Here is the target, a DUF1311 domain-containing protein from Alphaproteobacteria: MIRKILAAALVAAPLSATSVLADADLGKEDSCKYQGQVMSAVQQARLDRVPQAQVEDTIRATSPDWPANFSNAIPQLTAHVYQMKRRDLKQYDLGEVFEAQCLENWEQIQTMKKNLADN
And here is the starting binder, a nanobody: QVQLVETGGGLVQPGGSLRLSCTASGFPLSIFINTWYRQAPGKQRELVAVIMPVSGETNYTDSVRGRFTISRDNTKNMVYLQMNSLKPEDTAVYYCNVLTSDSWGQGTQVTVSS

Predicted starting complex, target first:
Amino acid sequence: MIRKILAAALVAAPLSATSVLADADLGKEDSCKYQGQVMSAVQQARLDRVPQAQVEDTIRATSPDWPANFSNAIPQLTAHVYQMKRRDLKQYDLGEVFEAQCLENWEQIQTMKKNLADN
Amino acid sequence: QVQLVETGGGLVQPGGSLRLSCTASGFPLSIFINTWYRQAPGKQRELVAVIMPVSGETNYTDSVRGRFTISRDNTKNMVYLQMNSLKPEDTAVYYCNVLTSDSWGQGTQVTVSS
């Protein structure tokens, strides 16, 4: 009586090393909305004086309802927002700016991303 | 309301270089998509270069790719267009803009002539 031990091959699907902010299956409205929401969260963290090194963990801990790959932009957005003057952060709604220019320029942005990929 | 000022144009020989500057008063350029356009006499204004907010990703129209470089200095609130290997067909008025604005400045004249 010989039992064969089946070694389950752990096929670790490679985690994407880089996040794509605009998913090909995600529509314009939702993609632009989520990009704006991520930026709004970073702006609010800066206004609340969250230490820069803690921003990503702070935002992720809120369990945001955007697709998880959008959170991969938080470090780069944080570095930018934390170098801005507080006067500008109080004067501009960065989430609205990002959503609006994404919506108004969707076709140009998609064409530019395609050209970057081909070149 | 966006207020942008272009500088750095001039007369240059073919093969020469120029660096254009775009400044903004009263708002941070770094949160907008920043662009350079050009308009030659009798032609429509055409997109030349673009730089994305935050990431700084860039793209160019094919006729300038490899010769022109768009860049941004957030500490100075400035956007630049470095133009190398200039050709007579690059002669135009150059404008900077942000994609959320339909207002245009005076532009800066670039003339490439022997």

Residues are simply counted along each chain as shown, so these are not standard antibody numbers. And a caution that covers everything below: the structures and the outcomes alike come from computation, and nobody has measured any of them.

Now the site. The nanobody is modelled against a largely helical face of the target. Much of that face is greasy: Leu77, Leu94, Val97, Phe98, Ile109 and Met112. Polar and charged residues are mixed in, among them His80, Asp88, Gln101, Glu104, Asn105 and Lys113, with Tyr92 on a loop at one edge. In the starting pose, CDR1 does much of the work. Gly26 makes a backbone hydrogen bond to the target's Tyr92, Phe27 and Pro28 rest on that same tyrosine, and Ile31 reaches Met84 and Leu94. In CDR2, Val54 sits among Gln76, Leu77, His80 and Phe98. In CDR3, Leu99 lies along Asn105 and Gln108.

Each trial changes two binder residues at once, starting from the incumbent, our best design so far. So keep asking which of the two matters.

Trial 1 is S55Y/N59L, both in CDR2. What S55Y/N59L does, basically, is boost predicted binding, and it becomes the incumbent. Ser55 only grazes the target's Gln76, whereas Tyr55 lies against Gln76 and Leu77. Asn59 hardly meets Met112, whereas Leu59 covers Ile109, Met112 and Lys113. The pose shifts too: Phe32 gains Tyr92, and Val54 lets go of Gln76. A plausible reason is that leucine suits this greasy patch better than polar asparagine, though the pair is tested only together.

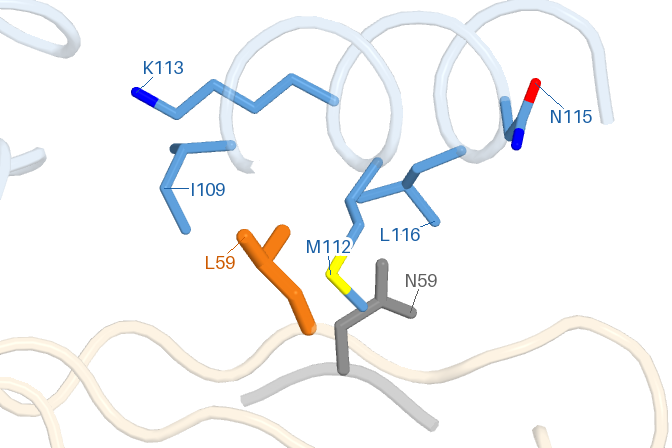
N59L in close-up, with the old side chain gray, the new one orange and the target's Ile109, Met112, Lys113, Asn115 and Leu116 blue. These views use one predicted model apiece and draw its polar contacts as dashes; the discussion ignores those that don't recur across predictions.

Trial 2 is S30N/L59V. Comment attached to S30N/L59V: it seems to hurt predicted binding, and by a lot. The incumbent stays. Ser30, in CDR1, hydrogen-bonds to the target's His80, and Leu59 holds the patch we have just seen. With both replaced, the model finds no placement it trusts, so there are no new contacts to read. Valine is shorter than leucine and may cover less of that patch, but S30N could equally be the problem.

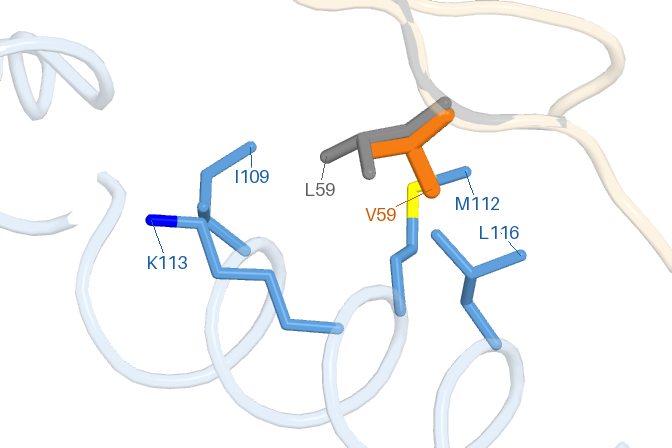
L59V laid onto the earlier design's pose, near the target's Ile109, Met112, Lys113 and Leu116.

Trial 3 is P28N/E57F. In this model, P28N/E57F appears to leave the binder far worse at binding the target, so the incumbent stays. Pro28, in CDR1, rests on the target's Asp88 and Tyr92. Glu57, in CDR2, only brushes Ser16 and Lys113. The substituted binder has no reliable pose. One likely cost is proline's nonpolar surface against the tyrosine, which polar asparagine replaces poorly.

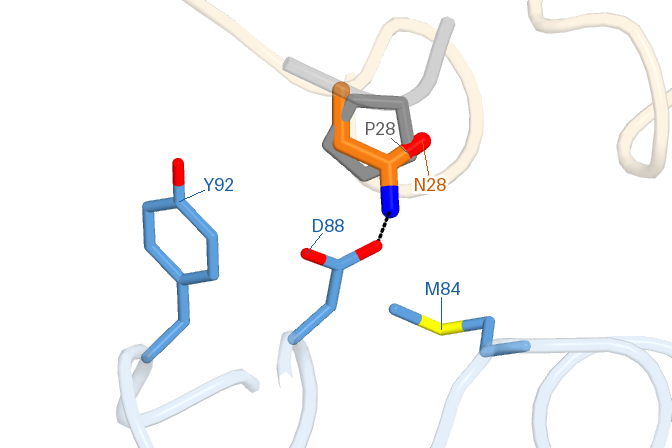
P28N in close-up, with the target's Met84, Asp88 and Tyr92.

Trial 4 is S30G/I33W, both in CDR1. Status of S30G/I33W: predicted affinity greatly diminished versus the incumbent, which we keep. Ser30 has its hydrogen bond to His80. Ile33 makes a backbone hydrogen bond to Gln101 and lies against Asn105. After the change, the pose can't be trusted. Glycine has no side chain to offer His80, and tryptophan is much larger than isoleucine; either could be to blame.

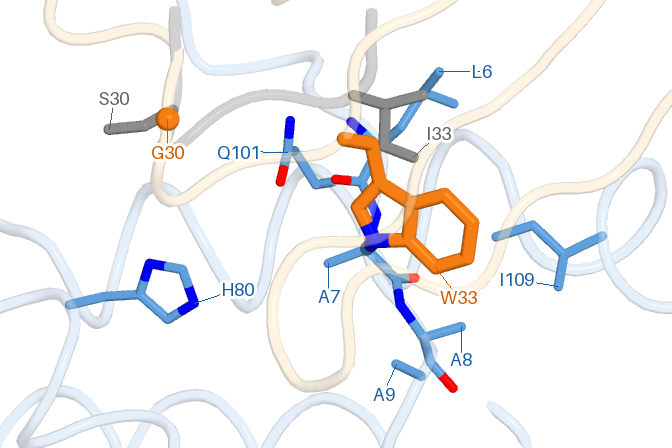
I33W and S30G in close-up, with the target's Leu6, Ala7, Ala8, Ala9, His80, Gln101 and Ile109.

Trial 5 is V54I/T100N, one substitution in CDR2 and one in CDR3. V54I/T100N is likely, relative to the incumbent, detrimental to predicted binding: a clear loss, not a collapse. We go back to the incumbent. Yet look at the contacts. Ile54 keeps Leu77, His80 and Phe98 and adds Met39. Thr100 merely grazes Ala7, Gln101 and Glu104, while Asn100 hydrogen-bonds to Asn105. On paper both positions gain, so the contacts don't explain this result.

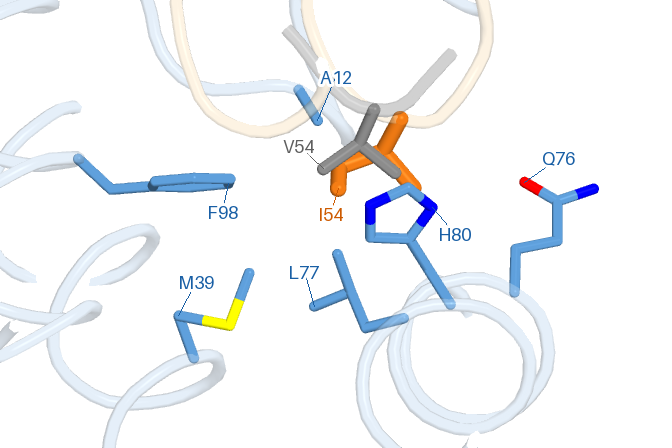
V54I in close-up, with the target's Ala12, Met39, Gln76, Leu77, His80 and Phe98.

Trial 6 is F27W/E57W. What F27W/E57W does, basically, is reduce predicted binding severely. The incumbent stands. Phe27, in CDR1, now only skims Tyr92, and Glu57 is lightly placed near Ser16 and Lys113. With two tryptophans in, the model offers no dependable pose. Tryptophan at 57 removes a negative charge close to the target's positive lysine, which may contribute, but the trial can't separate the two positions.

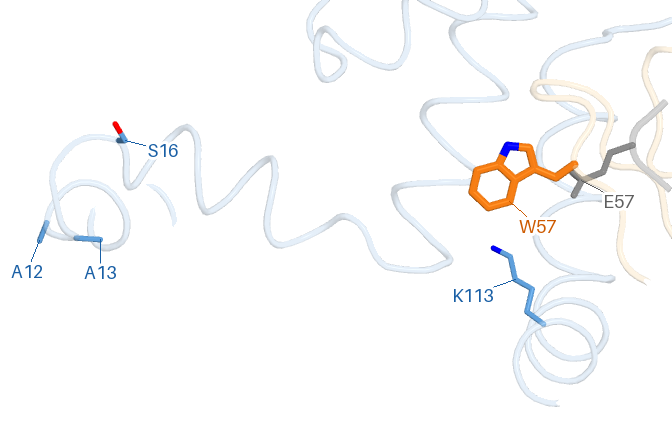
E57W in close-up, with the target's Ala12, Ala13, Ser16 and Lys113.

Trial 7 is F27V/S30N, both in CDR1. Comment attached to F27V/S30N: it seems to hurt predicted binding badly, and it is not carried forward. This time the contacts can be read. Val27 touches Tyr92 as lightly as Phe27 does. Asn30 still lies against His80, but Ser30's hydrogen bond is gone. The pose shifts, and the framework's Tyr37 picks up a hydrogen bond to Gln108. The lost bond to His80 is the natural suspect, and no more than that.

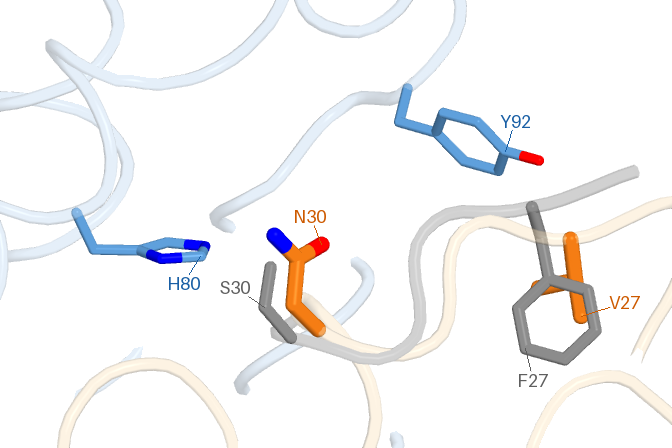
S30N and F27V in close-up, with the target's His80 and Tyr92.

Trial 8 is V54I/T100F. In this model, V54I/T100F appears to leave the binder worse at binding the target, so the incumbent stays. Ile54 again adds Met39 to Val54's contacts. Phe100 swaps threonine's light touches for firmer packing on Asn105 and Gln108, and the pose shifts. More contact doesn't bring a better prediction here. Perhaps the large ring costs more in displacement than it returns.

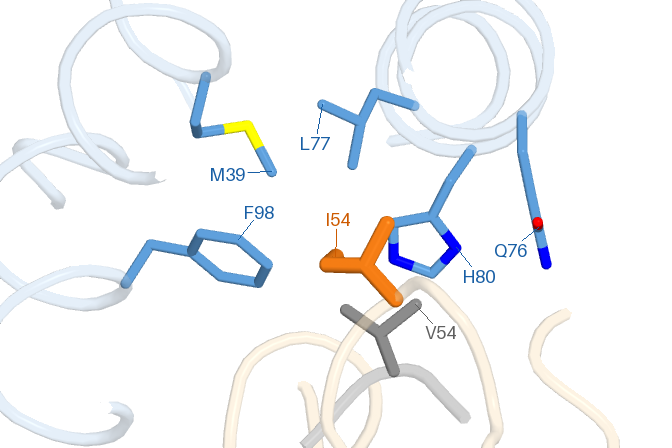
V54I in close-up beside T100F, with the target's Met39, Gln76, Leu77, His80 and Phe98.

Trial 9 is V54I/L59I, both in CDR2. Status of V54I/L59I: predicted affinity diminished versus the incumbent, which we keep. Here Ile54 holds His80 and Phe98 but loses Leu77. Ile59 keeps Met112 and gives up Ile109 and Lys113. Phe32 also drops Tyr92. Isoleucine is as greasy as leucine but branches differently, so shape may matter at position 59 as well as polarity.

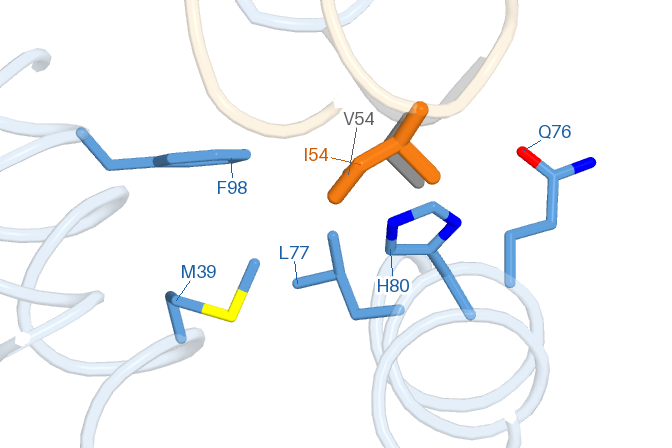
V54I in close-up beside L59I, with the target's Met39, Gln76, Leu77, His80 and Phe98.

Trial 10 is F27V/L99G, in CDR1 and CDR3. F27V/L99G is likely, relative to the incumbent, beneficial for predicted binding, and both substitutions are carried forward. Val27 still just skims Tyr92. Leu99 rests on Asn105, while Gly99 barely reaches Gln101. Then the pose shifts: Ile31 gains Val97, Tyr55 gains Phe98, and Thr100 hydrogen-bonds to Glu104. The price is Ile31's backbone hydrogen bond to Gln101. Removing leucine's bulk may permit that shift, but F27V arrives with it.

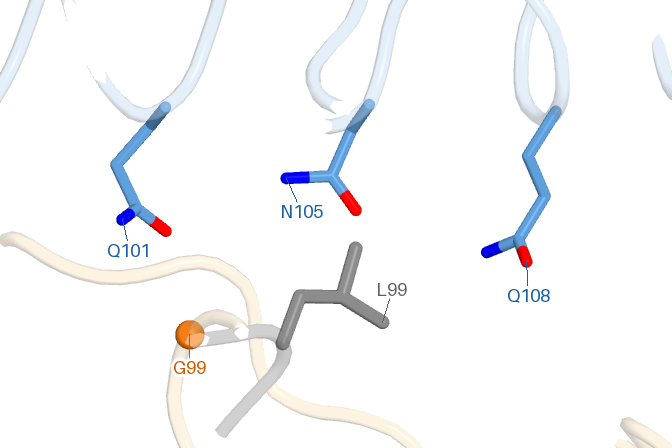
L99G in close-up, with the target's Gln101, Asn105 and Gln108.

Trial 11 is P28E/P53E. What P28E/P53E does, basically, is reduce predicted binding by a wide margin. The incumbent stays. Pro28 lies on Asp88 and Tyr92, and Pro53, in CDR2, covers Phe98. With two glutamates, no pose is convincing. Charge offers a simple reading: Glu28 would come near the target's negative Asp88, and Glu53 would face a greasy ring.

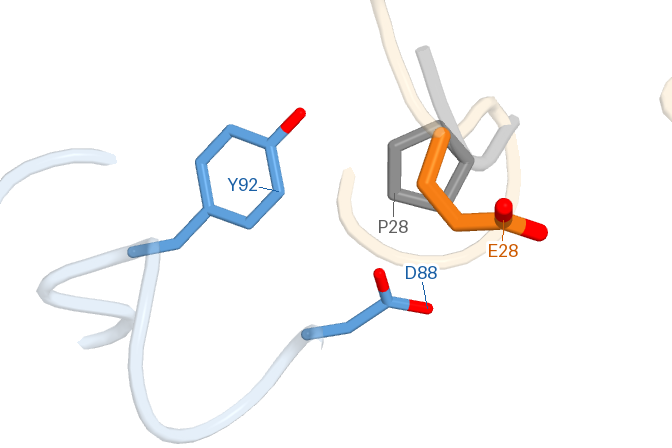
P28E in close-up, with the target's Asp88 and Tyr92.

Trial 12 is F32I/E57M. Comment attached to F32I/E57M: it seems to hurt predicted binding heavily, so nothing changes in the incumbent. Phe32, in CDR1, sits against Tyr92, Val97 and Gln101. Glu57 now forms a salt bridge with Lys113. The new pair has no secure pose. Methionine is uncharged and can't keep the salt bridge, while isoleucine lacks the aromatic ring; the trial doesn't say which loss weighs more.

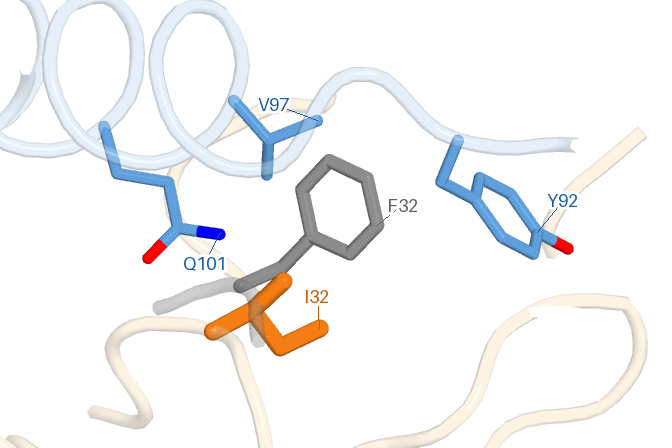
F32I in close-up, with the target's Tyr92, Val97 and Gln101.

Trial 13 is L59N/T100L. In this model, L59N/T100L appears to leave the binder worse at binding the target, and the incumbent is retained. Asn59 holds only Met112, losing Ile109 and Lys113. Leu100 finds no lasting contact, where Thr100 hydrogen-bonds to Glu104. Around them, Pro53 gains Gln101, but Leu47 drops Gln108 and Glu57 loses its salt bridge. Polar asparagine is probably a poor match for the greasy part of the 59 patch.

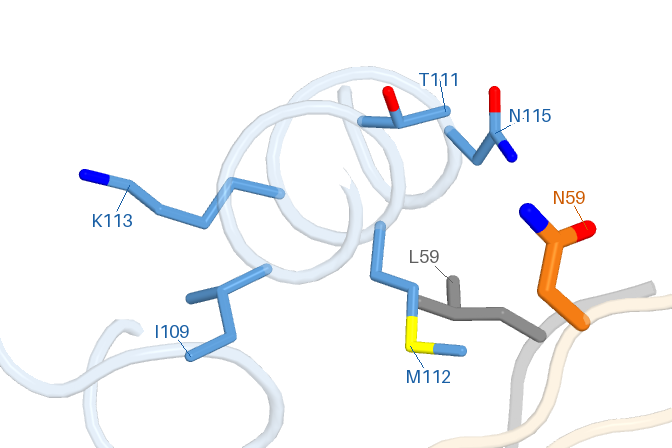
L59N in close-up, with the target's Ile109, Thr111, Met112, Lys113 and Asn115.

Trial 14 is V27W/V54Y. Status of V27W/V54Y: predicted affinity diminished versus the incumbent, which we keep. Trp27 now packs firmly on Tyr92 and Val97. Tyr54 takes Met39 and Leu77, with a backbone hydrogen bond to Gln76, but gives up His80 and Phe98. The pose shifts, moving Pro28 from Asp88 and Tyr92 to Met84, and Ile31 from Met84 to Leu77 and His80. Two bulky rings may simply push CDR1 off its preferred seat.

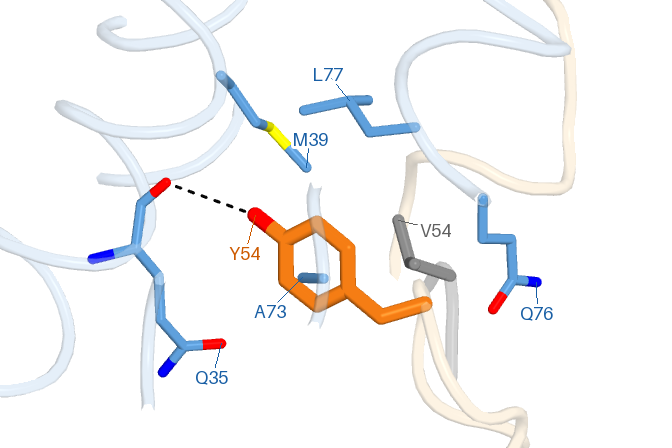
V54Y with the old binder laid onto the new pose, near the target's Gln35, Met39, Ala73, Gln76 and Leu77.

Trial 15 is I31M/V54I. I31M/V54I is likely, relative to the incumbent, strongly detrimental to predicted binding. It is dropped. Ile31 is well buried against Met84, Tyr92, Leu94 and Val97, and Val54 against His80 and Phe98. The model can't place the new pair with any assurance. Methionine is also nonpolar, but longer and more flexible, so it may fill the space less well.

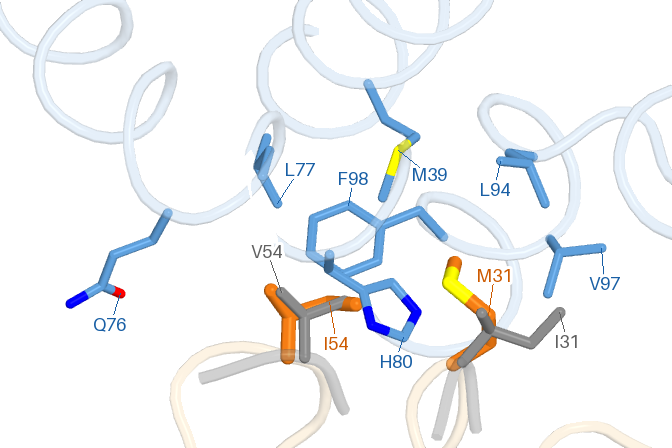
I31M and V54I in close-up, with the target's Met39, Gln76, Leu77, His80, Leu94, Val97 and Phe98.

Trial 16 is I31W/Y55V. What I31W/Y55V does, basically, is reduce predicted binding drastically, and the incumbent stays. Ile31 has the four neighbors just listed. Tyr55 touches Ala9, Gln76, Leu77 and Phe98. Once both change, no trustworthy pose remains. Tryptophan is far larger than isoleucine and may not fit at 31, though losing the tyrosine could matter too.

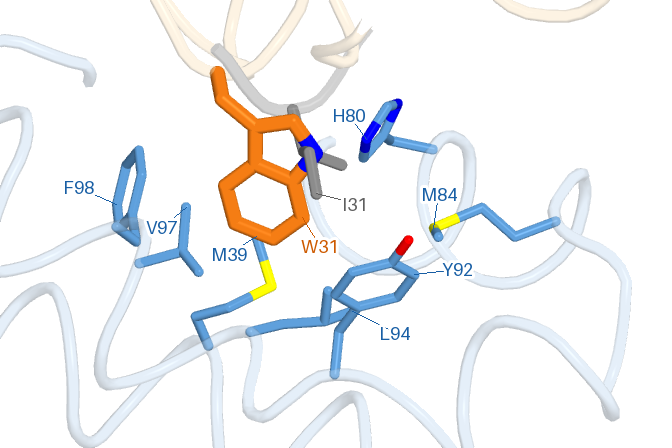
I31W in close-up, with the target's Met39, His80, Met84, Tyr92, Leu94, Val97 and Phe98.

Trial 17 is V54I/Y55G, neighbors in CDR2. Comment attached to V54I/Y55G: it seems to help predicted binding, and both substitutions join the incumbent. Ile54 now spans Met39, Gln76, Leu77, His80 and Phe98. Gly55 merely grazes Gln76. Ile31 regains its backbone hydrogen bond to Gln101 and Ile33 packs there, while Ile31 drops Val97, Phe32 drops Gln101, and Thr100 loses its hydrogen bond to Glu104. Perhaps a small residue at 55 gives isoleucine room, but only the pair is tested.

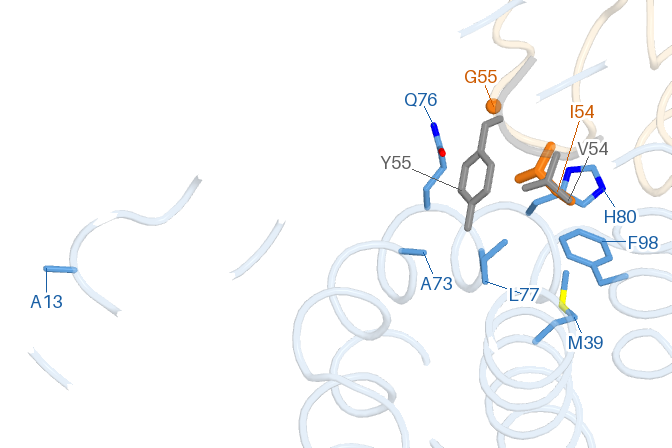
V54I and Y55G in close-up, with the target's Ala13, Met39, Ala73, Gln76, Leu77, His80 and Phe98.

Trial 18 is S30N/T100W. In this model, S30N/T100W appears to leave the binder far worse at binding the target, so the incumbent holds. Ser30 has its hydrogen bond to His80, and Thr100 lies against Gln101 and Glu104. The substituted version gives no pose to rely on. Tryptophan is much bulkier than threonine and may crowd this polar stretch, but S30N is again in the mix.

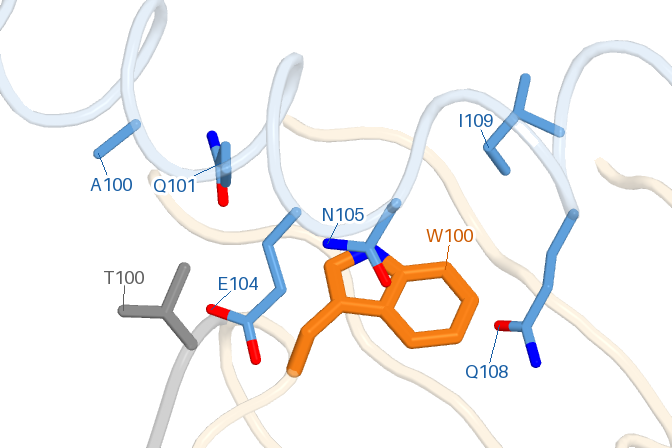
T100W laid onto the earlier design's pose, near the target's Ala100, Gln101, Glu104, Asn105, Gln108 and Ile109.

Trial 19 is L59F/G99F. Status of L59F/G99F: predicted affinity diminished versus the incumbent, which is kept. Phe59 retains all three of leucine's partners, Ile109, Met112 and Lys113. Phe99 gains Ala100, Gln101 and Glu104, where Gly99 only brushes Gln101 and Asn105. Thr100 loses Glu104. That one loss hardly accounts for the result, so the contacts leave it largely unexplained.

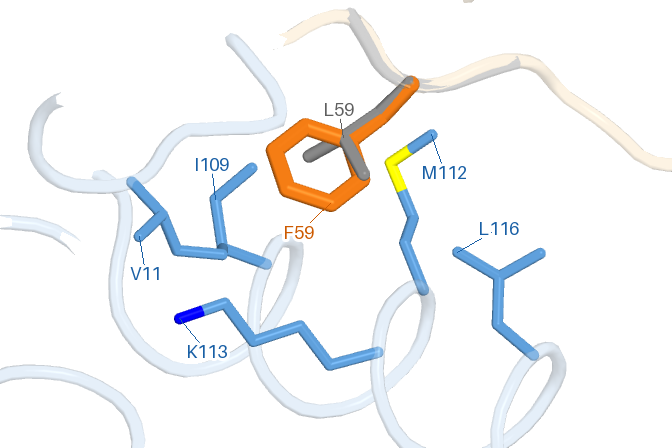
L59F with the old binder laid onto the new pose, near the target's Val11, Ile109, Met112, Lys113 and Leu116.

So the best design overall is the incumbent from trial 17. It carries F27V, V54I, S55G, N59L and L99G relative to the start, and its predicted binding is far better: QVQLVETGGGLVQPGGSLRLSCTASGVPLSIFINTWYRQAPGKQRELVAVIMPIGGETLYTDSVRGRFTISRDNTKNMVYLQMNSLKPEDTAVYYCNVGTSDSWGQGTQVTVSS

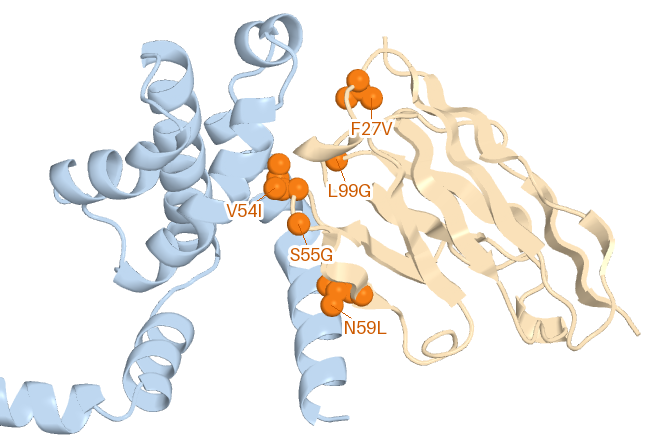
The whole final complex, with the target pale blue, the binder pale orange and the side chains that differ from the start shown as orange spheres.

What does this target want from a binder, as far as the predictions go? Start with CDR1, which carries much of the interface. They favor a compact, greasy isoleucine at 31, among Met84, Tyr92 and Leu94, and an isoleucine at 33, by Gln101 and Asn105. They favor an aromatic phenylalanine at 32, against Tyr92 and Val97, and a proline at 28, beside Asp88 and Tyr92. Every replacement tried at these four positions comes with a large predicted loss, though always alongside a second change. Serine at 30 looks valuable for its hydrogen bond to His80: asparagine fails there with three different partners, and glycine fails once.

In CDR2, leucine at 59 is the steadiest lesson. It covers Ile109, Met112 and Lys113, and valine, isoleucine, asparagine and phenylalanine all sit in losing pairs. Isoleucine at 54 is conditional: it loses in four pairs with tyrosine at 55 and wins only when glycine arrives there. Keep proline at 53 against Phe98. Glutamate at 57 is worth keeping near Lys113, with less certainty, since its salt bridge comes and goes.

In CDR3, threonine at 100 outlasts asparagine, phenylalanine, leucine and tryptophan, and a small glycine at 99 appears in a winning pair. What to avoid, then, is negative charge at 28 and 53, oversized rings at 31 and 33, and the assumption that more contacts mean better binding. Several losing pairs here gain contacts.